Editing a minibinder against 3-hydroxybutyryl-CoA dehydrogenase

The surface this binder covered on 3-hydroxybutyryl-CoA dehydrogenase was a largely hydrophobic stretch of helices and strands, with an open strand edge along one side. The binder was an 80-residue miniprotein. Every structure and binding outcome here came from computation, and none was measured.

Target sequence: MKLEDVKKIAVIGSGAMGNGIAQVCAQAGIKAVMVDIKQEFIDKGMATINKSLDTLVSKGKMTAEKKAEVIGNLSTSLNNAEAVKDVQVIIEAVPEIMSLKKTVCAEICAAAPADALFASNTSTMSISPRGPSMGVPGLGR

Starting binder: GPSESKVRKMFEDALSILVESLAKEDGEIKEIVVYDPDDENYSPPGRIFLYSKKNPELVRAYKDILKEIAEEEGLKYRER

Structure prediction before any mutation:
């Protein structure tokens, strides 16, 4: 899979980092599903994106039609496994203190396409060679 | 769909957000280190993990972009 074959991305986390990444992807024409554990966090993330896009429109840097297209590239989910079934890239965008448990990471890896790229900025998550297609090793999750 | 240059710019922007997160957590970031998930060694903070079992071309594209970001930010780039 080449870079230009990436059509959809999952962003794990809807906070400052996650909603920013989701917005950048959507503005580039890449579908982005923004995932979090509570609807409240997702709603705040979407509100932040809408406010940012509204500012771009008000400054003449984006048309209202382009904003609608960008929003159309965004989706949300409360379910990691469902969100990652059809993505080419998964970006974990949570602070390290809120990093995914090993069991959640294994669920994501098992549900994602075998050729998906997983990128994370945290050292607390283990991505074992025995991981996504083979299940989670032991209770060390 | 979007052109290759637009997709590349999107990844540059997305990965720059990820790198800025590392800088905020550690205060000062001197390097970006990309770890192979097959390496059993624990990595310290300030690391980016890349994993793909079947897509080495996409992993290479991500590494190239991360290297470019590191150069632009005055950071060292290492693979381990």
């Amino acid at each position: 899979m080449k870079l230009e074959d990436v059509k959809k991305i999952a962003v794990i986390g809807s906070g400052a980092m996650g909603n920013g990444i989701a917005q950048v992807c959507a503005q580039a024409g890449i579908k982005a599903v923004m995932v979090d554990i509570k609807q409240e966090f997702i709603d705040k993330g979407m509100a932040t994106i809408n406010k940012s896009l509204d500012t771009l429109v008000s400054k003449g840097k984006m048309t209202a039609e382009k904003k609608a297209e960008v929003i159309g590239n965004l989706s949300t989910s409360l379910n990691n496994a469902e969100a990652v079934k059809d993505v080419q890239v998964i970006i974990e965008a949570v602070p390290e203190i809120m990093s995914l448990k090993k069991t959640v990471c294994a669920e994501i890896c098992a549900a994602a396409p075998a050729d998906a790229l997983f990128a994370s900025n945290t050292s607390t998550m283990s991505i074992s060679p025995r991981g996504p297609s083979m299940g989670v090793p032991g209770l060390g999750r | 769909g979007p052109s290759e240059s637009k997709v590349r710019k999107m990844f540059e922007d997305a990965l720059s957000i990820l790198v800025e997160s590392l800088a905020k957590e550690d205060g000062e970031i001197k390097e970006i280190v990309v770890y192979d998930p097959d390496d059993e060694n624990y990595s310290p903070p300030g690391r980016i993990f890349l994993y793909s079992k079947k897509n080495p071309e996409l992993v290479r594209a991500y590494k190239d972009i991360l290297k470019e970001i590191a150069e632009e930010e005055g950071l060292k780039y290492r693979e381990r």

At the start, the binder's first helix ran from target L3 across V24 and I21 to N121. Its second strand paired with target F118 and S120, and its second helix lay over target V89 and L117. Each trial was compared with the working design, meaning the best one so far. Edits always refer to binder residues.

Trial 1. By the model's reckoning, R8A+L22E was a weaker binder than the working design. In the first helix, R8 had packed against target L3 and L22 against target N121, but the variant had no reliable placement. Alanine removed most of one side chain and glutamate put a charge in place of a greasy one, so either could have been responsible.

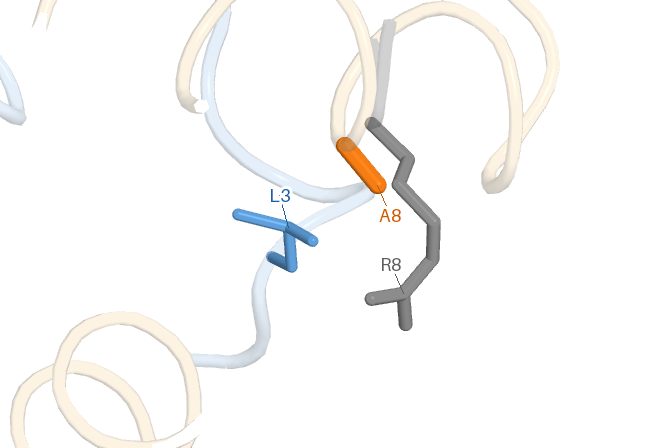
R8A beside target L3, with the old side chain gray, the new one orange and target residues blue. The close-ups each come from a single predicted structure, whose polar contacts are dashed; some don't hold up in repeat predictions, and the text doesn't count them.

Trial 2. D26E rendered the binder neither more nor less potent in the prediction. D26, in the first helix, had no steady contact with the target, and the longer glutamate only grazed target S123. Keeping the same charge at the fringe apparently changed little.

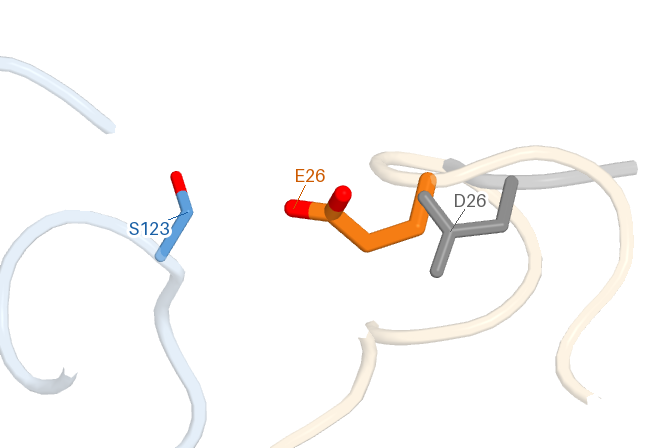
D26E with target S123.

Trial 3. For K6L, the predicted direction of binding was flat. K6, early in the first helix, had rested on target A28 near the like charge of target K66. Leucine removed that charge but hardly reached A28, so the two effects may have cancelled.

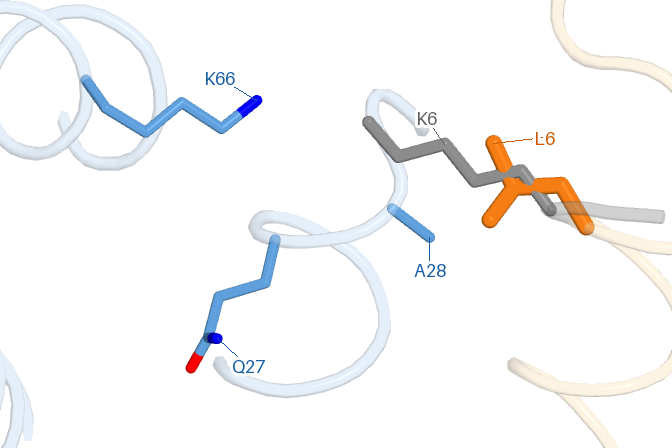
K6L with target Q27, A28 and K66.

Trial 4. The way I read the prediction, E4Q was a non-event for binding. The binder's E4, in the first helix, had sat close to the target's own E4, and neutral glutamine packed against it instead. Repulsion between exposed charges is often screened by water, which might explain why removing it bought nothing.

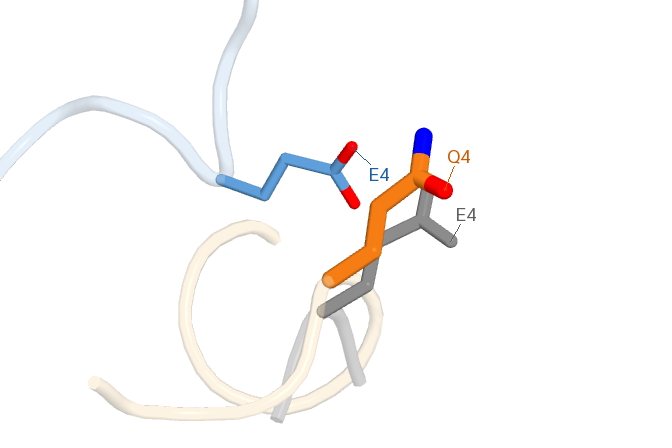
The binder's E4Q edit beside the target's E4.

Trial 5. Carrying I17E+R47Q, the binder was predicted to be impaired, and the model could not settle on a complex. I17 had packed from the first helix onto target M17, G20 and I21, while loop residue R47 only brushed target S120, N121 and T122. I suspected the carboxylate on that nonpolar patch, though this trial could not separate the edits.

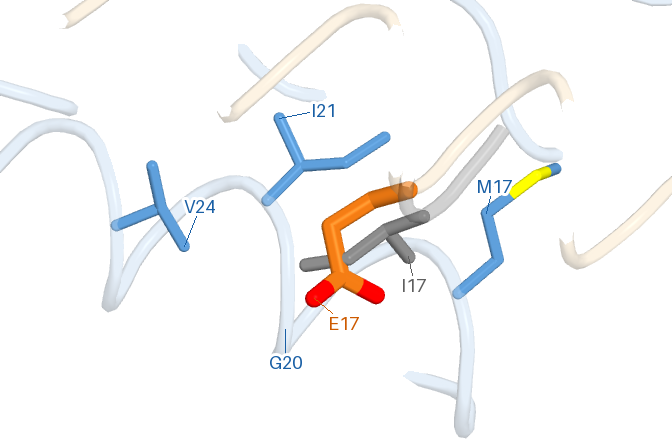
I17E with target M17, G20, I21 and V24.

Trial 6. The model rated Y62K a weaker binder than the working design. Y62, in the second helix, had lain on target V89 and L117, and with lysine there no dependable pose emerged. A flexible, charged side chain was probably a poor substitute for a ring on these hydrophobic strand residues.

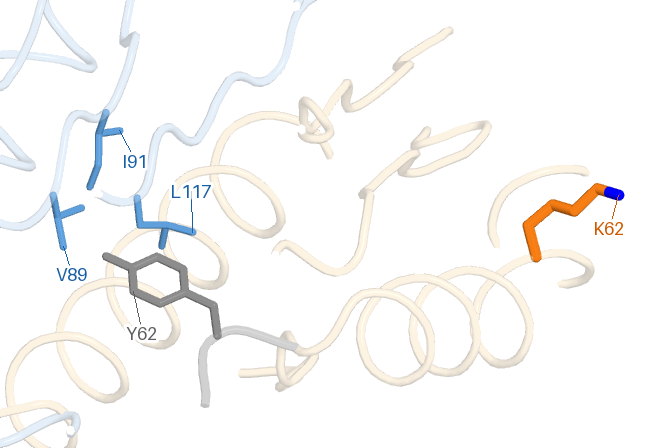
Y62K laid onto the earlier design's pose, with target V89, I91 and L117.

Trial 7. Y62R+I65P rendered the binder less potent in the prediction, with its position on the target uncertain. Arginine again brought charge to the site facing target V89 and L117. I65 had only skimmed target L3, but proline lacks a backbone NH and could have disrupted the second helix. Either edit was a plausible cause.

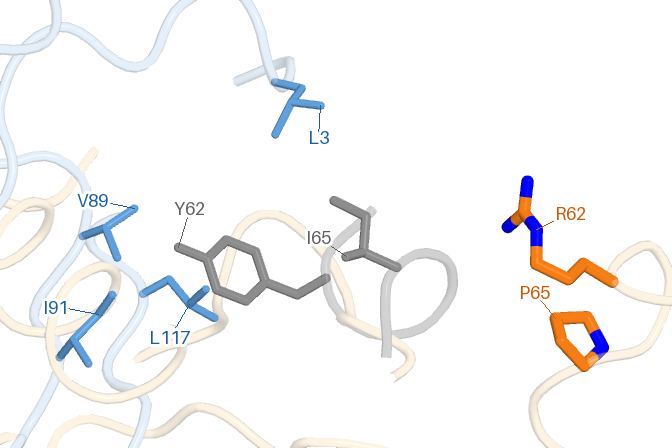
Y62R+I65P laid onto the earlier design's pose, with target L3, V89, I91 and L117.

Trial 8. For D13Q+E57R, predicted binding went down, and no convincing complex formed. D13 in the first helix had packed on target V24, and E57 in the second had lightly touched target M1 and K2. Arginine near that lysine might have been repelled, but the pair also removed negative charge from both helices, so the cause stayed open.

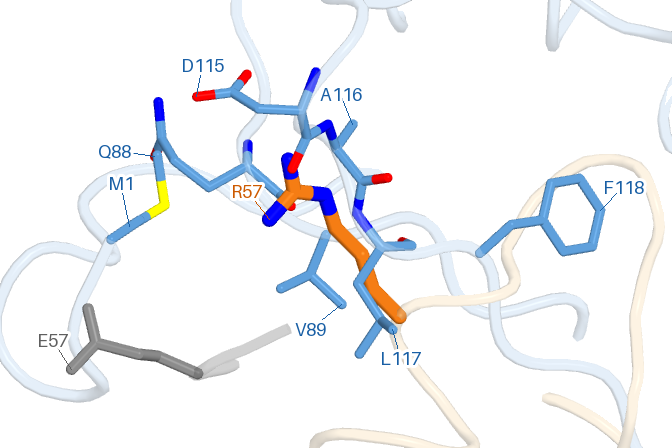
E57R laid onto the earlier design's pose, with nearby target residues including M1, Q88, D115 and L117.

Trial 9. As I read the model, I65S was a loss for binding, leaving the binder without a trustworthy pose. The faint contact between I65 and target L3 hardly explained that. Isoleucine may have supported the binder's own helix packing in a way that small, polar serine could not.

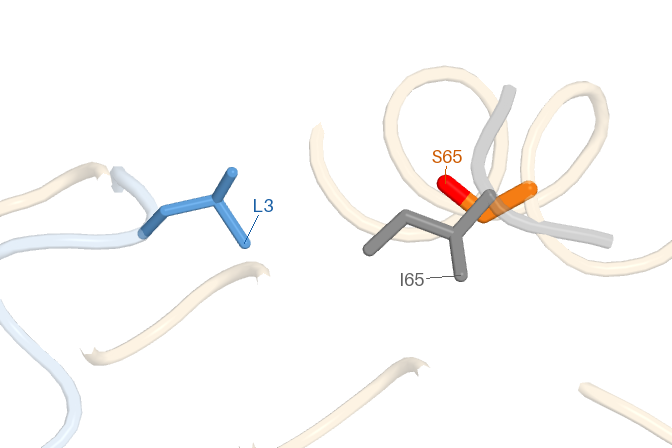
I65S with target L3.

Trial 10. With R8I+M10F, the binder was impaired in computed binding and could not be placed with confidence. R8 had touched target L3, while M10 had nestled among target V24, C25, A28 and I30. A rigid ring may not have fitted where flexible methionine did, but this was also another failure involving the loss of R8.

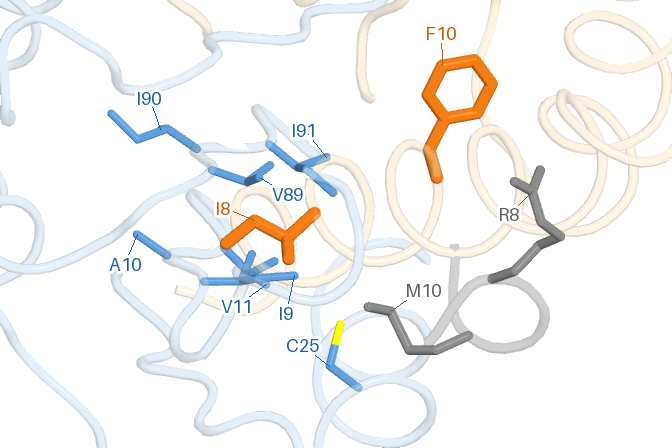
R8I+M10F laid onto the earlier design's pose, with nearby target residues including I9, C25, V89 and I91.

Trial 11. By the model's reckoning, Y62F was a far stronger binder, and it became the working design. Phenylalanine kept tyrosine's packing on target V89 and L117 and also reached target L3. Elsewhere, binder F49 picked up target M125, while binder S52 lost its hydrogen bond to the backbone of target D115. The edit removed only a hydroxyl, so I inferred that this site preferred a wholly nonpolar ring, which also fitted the lysine and arginine results.

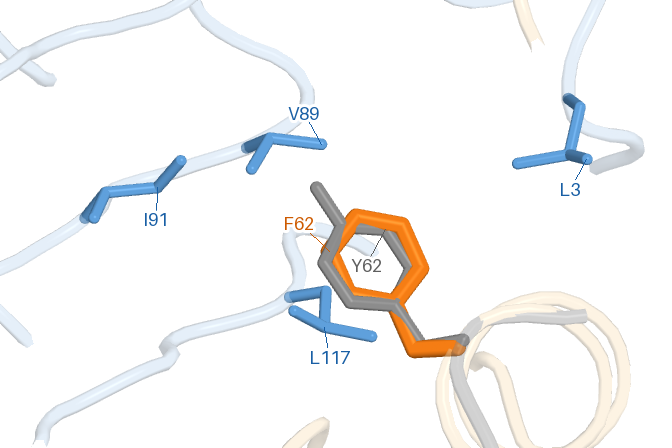
Y62F with target L3, V89, I91 and L117.

Trial 12. D38K left the binder's predicted potency about where it was. Neither side chain at this loop position made steady contact with the target, which was presumably why even a charge reversal passed unnoticed.

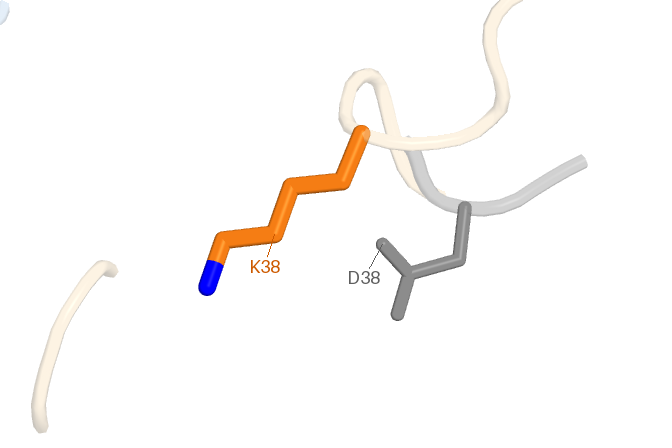
D38K, with the old binder laid onto the new pose and no target residue close enough to draw.

Trial 13. For R47Q alone, modelled binding moved neither up nor down. Like arginine, glutamine just brushed target S120, N121 and T122, so the positive charge seemed dispensable. That pointed to I17E as the trouble in trial 5, although the working design had since changed.

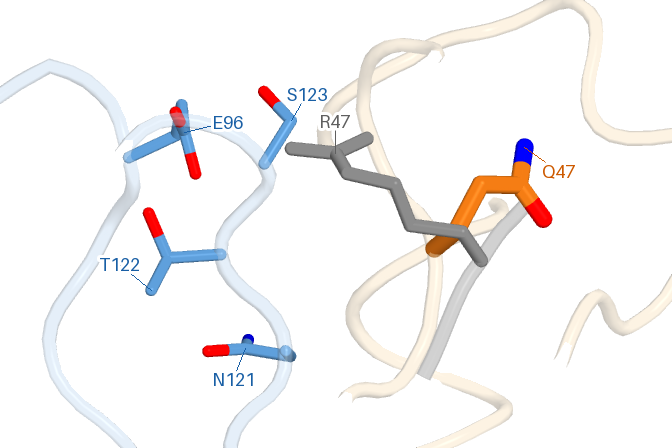
R47Q with target E96, N121, T122 and S123.

Trial 14. I read P37A+Y51I as a predicted draw. The loop edit gave up a faint touch on target S128. In the second strand, isoleucine traded Y51's packing on target C109 for packing on F118 and kept the backbone hydrogen bond to F118. Binder K53 and K54 lost contacts with target A114. The preserved strand pairing may have mattered more than the side chain.

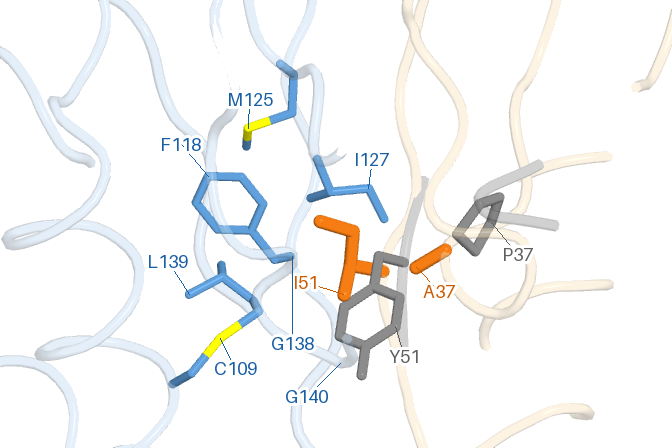
P37A+Y51I with nearby target residues including C109, F118, M125 and I127.

Trial 15. Carrying I48V+L50N in its second strand, the binder was predicted to bind less well, and its pose shifted. Position 48 went from grazing target S120 to packing on T122. L50 had packed on target A119, whereas asparagine only skimmed F118, A119 and S120. Binder F49 lost its backbone hydrogen bond to target S120, although binder L58 gained one to target M1 and the like-charge approaches to target E4 and E96 disappeared. My guess was that polar asparagine loosened the strand pairing, but neither edit was tested alone.

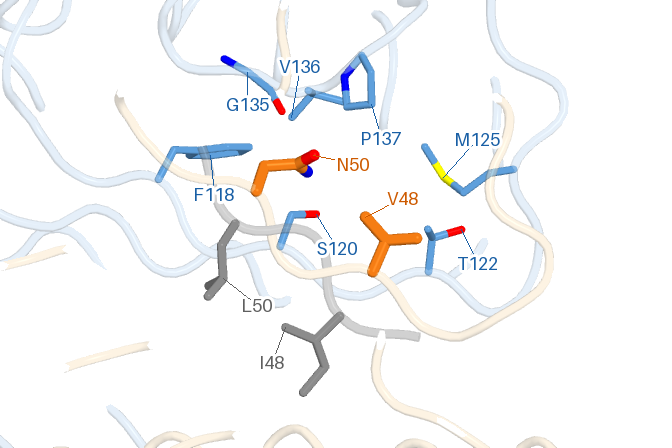
I48V+L50N with nearby target residues including F118, S120, T122 and M125.

Trial 16. The model judged L58F a weaker binder than the working design. L58, in the second helix, had packed on target L3, V6 and L117. Phenylalanine kept these and added target M1, K2 and V89, while binder S52 lost its packing on L117. Touching more did not help, perhaps because the ring crowded a site that leucine already filled.

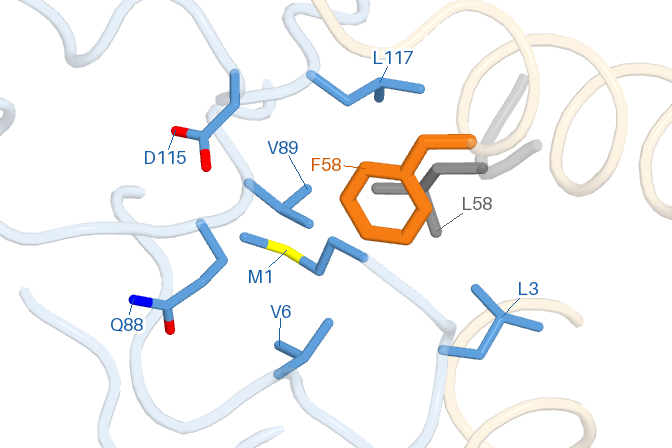
L58F with nearby target residues including M1, L3, V6, V89 and L117.

Trial 17. E57L+F62Q rendered the binder far less potent in the prediction, with no credible pose. E57 had packed against target K2, and F62 against target L3, V89 and L117. A polar amide on that hydrophobic patch was the likelier culprit given the other substitutions at 62, but losing the acid beside K2 could have contributed.

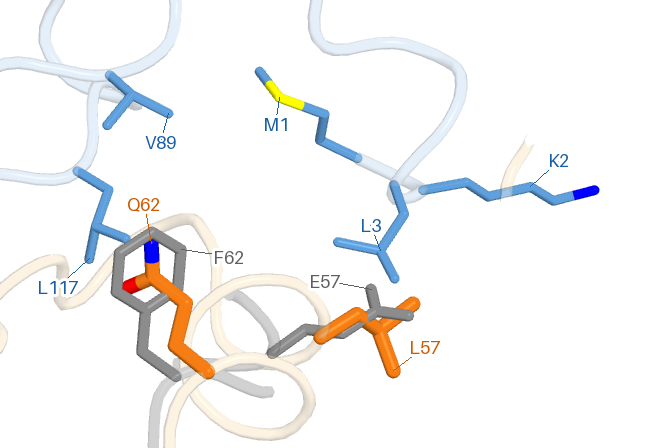
E57L+F62Q with target M1, K2, L3, V89 and L117.

Trial 18. For L18M+R47N, predicted binding went up, and the variant became the working design. L18, in the first helix, had packed on target N121. Methionine extended that packing to target M17, A119 and S120, and its backbone hydrogen-bonded to N121. At 47, a glancing contact gave way to a backbone-to-backbone hydrogen bond with target T122, while binder F49 lost its contact with target M125. Flexible methionine may have fitted better beside the strand, and asparagine may have favored a loop shape that extended the pairing, but the credit could not be divided.

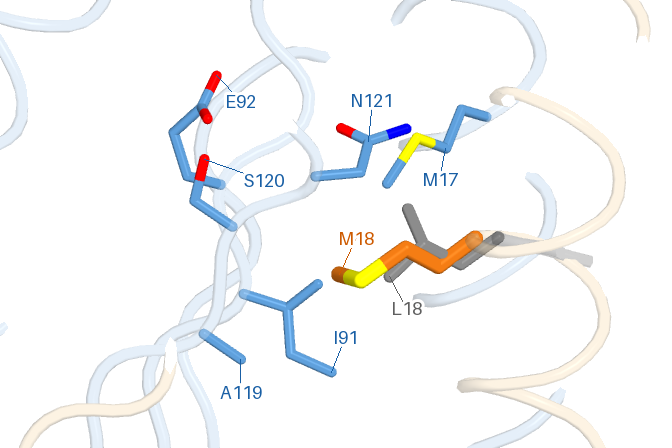
L18M with target M17, I91, E92, A119, S120 and N121.

The best design overall carried L18M+R47N+Y62F. It was predicted to bind far better than the starting design, with a confidently modelled interface.

Final binder: GPSESKVRKMFEDALSIMVESLAKEDGEIKEIVVYDPDDENYSPPGNIFLYSKKNPELVRAFKDILKEIAEEEGLKYRER

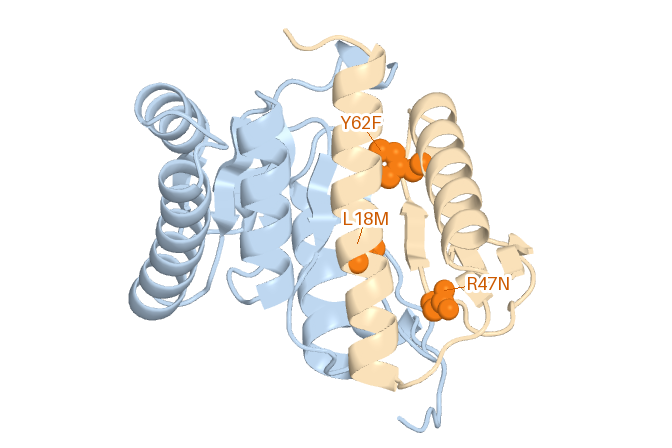
The whole final complex, with the target pale blue, the binder pale orange and the side chains that differ from the start as orange spheres.

For this target, the predictions favored well-fitted nonpolar side chains over the patch formed by its L3, V6, V89 and L117. On the binder, that meant phenylalanine at 62, leucine rather than phenylalanine at 58, and isoleucine kept at 65. Along the first helix, the favored design retained M10, F11 and I17 against hydrophobic target residues. It also held the target's strand edge through backbone hydrogen bonds from F49 and Y51, with L50 on target A119, and it did better with M18 and N47 together near target N121 and T122.

The predictions argued against charged or polar groups at binder position 62, extra bulk at 58 and serine at 65. Paired edits also cast suspicion on charge at 17, a polar residue at 50 and replacing R8. Charge changes at binder positions 4, 6 and 38 made no clear difference, so the predictions favored getting the hydrophobic fit and backbone pairing in place before tuning peripheral charges.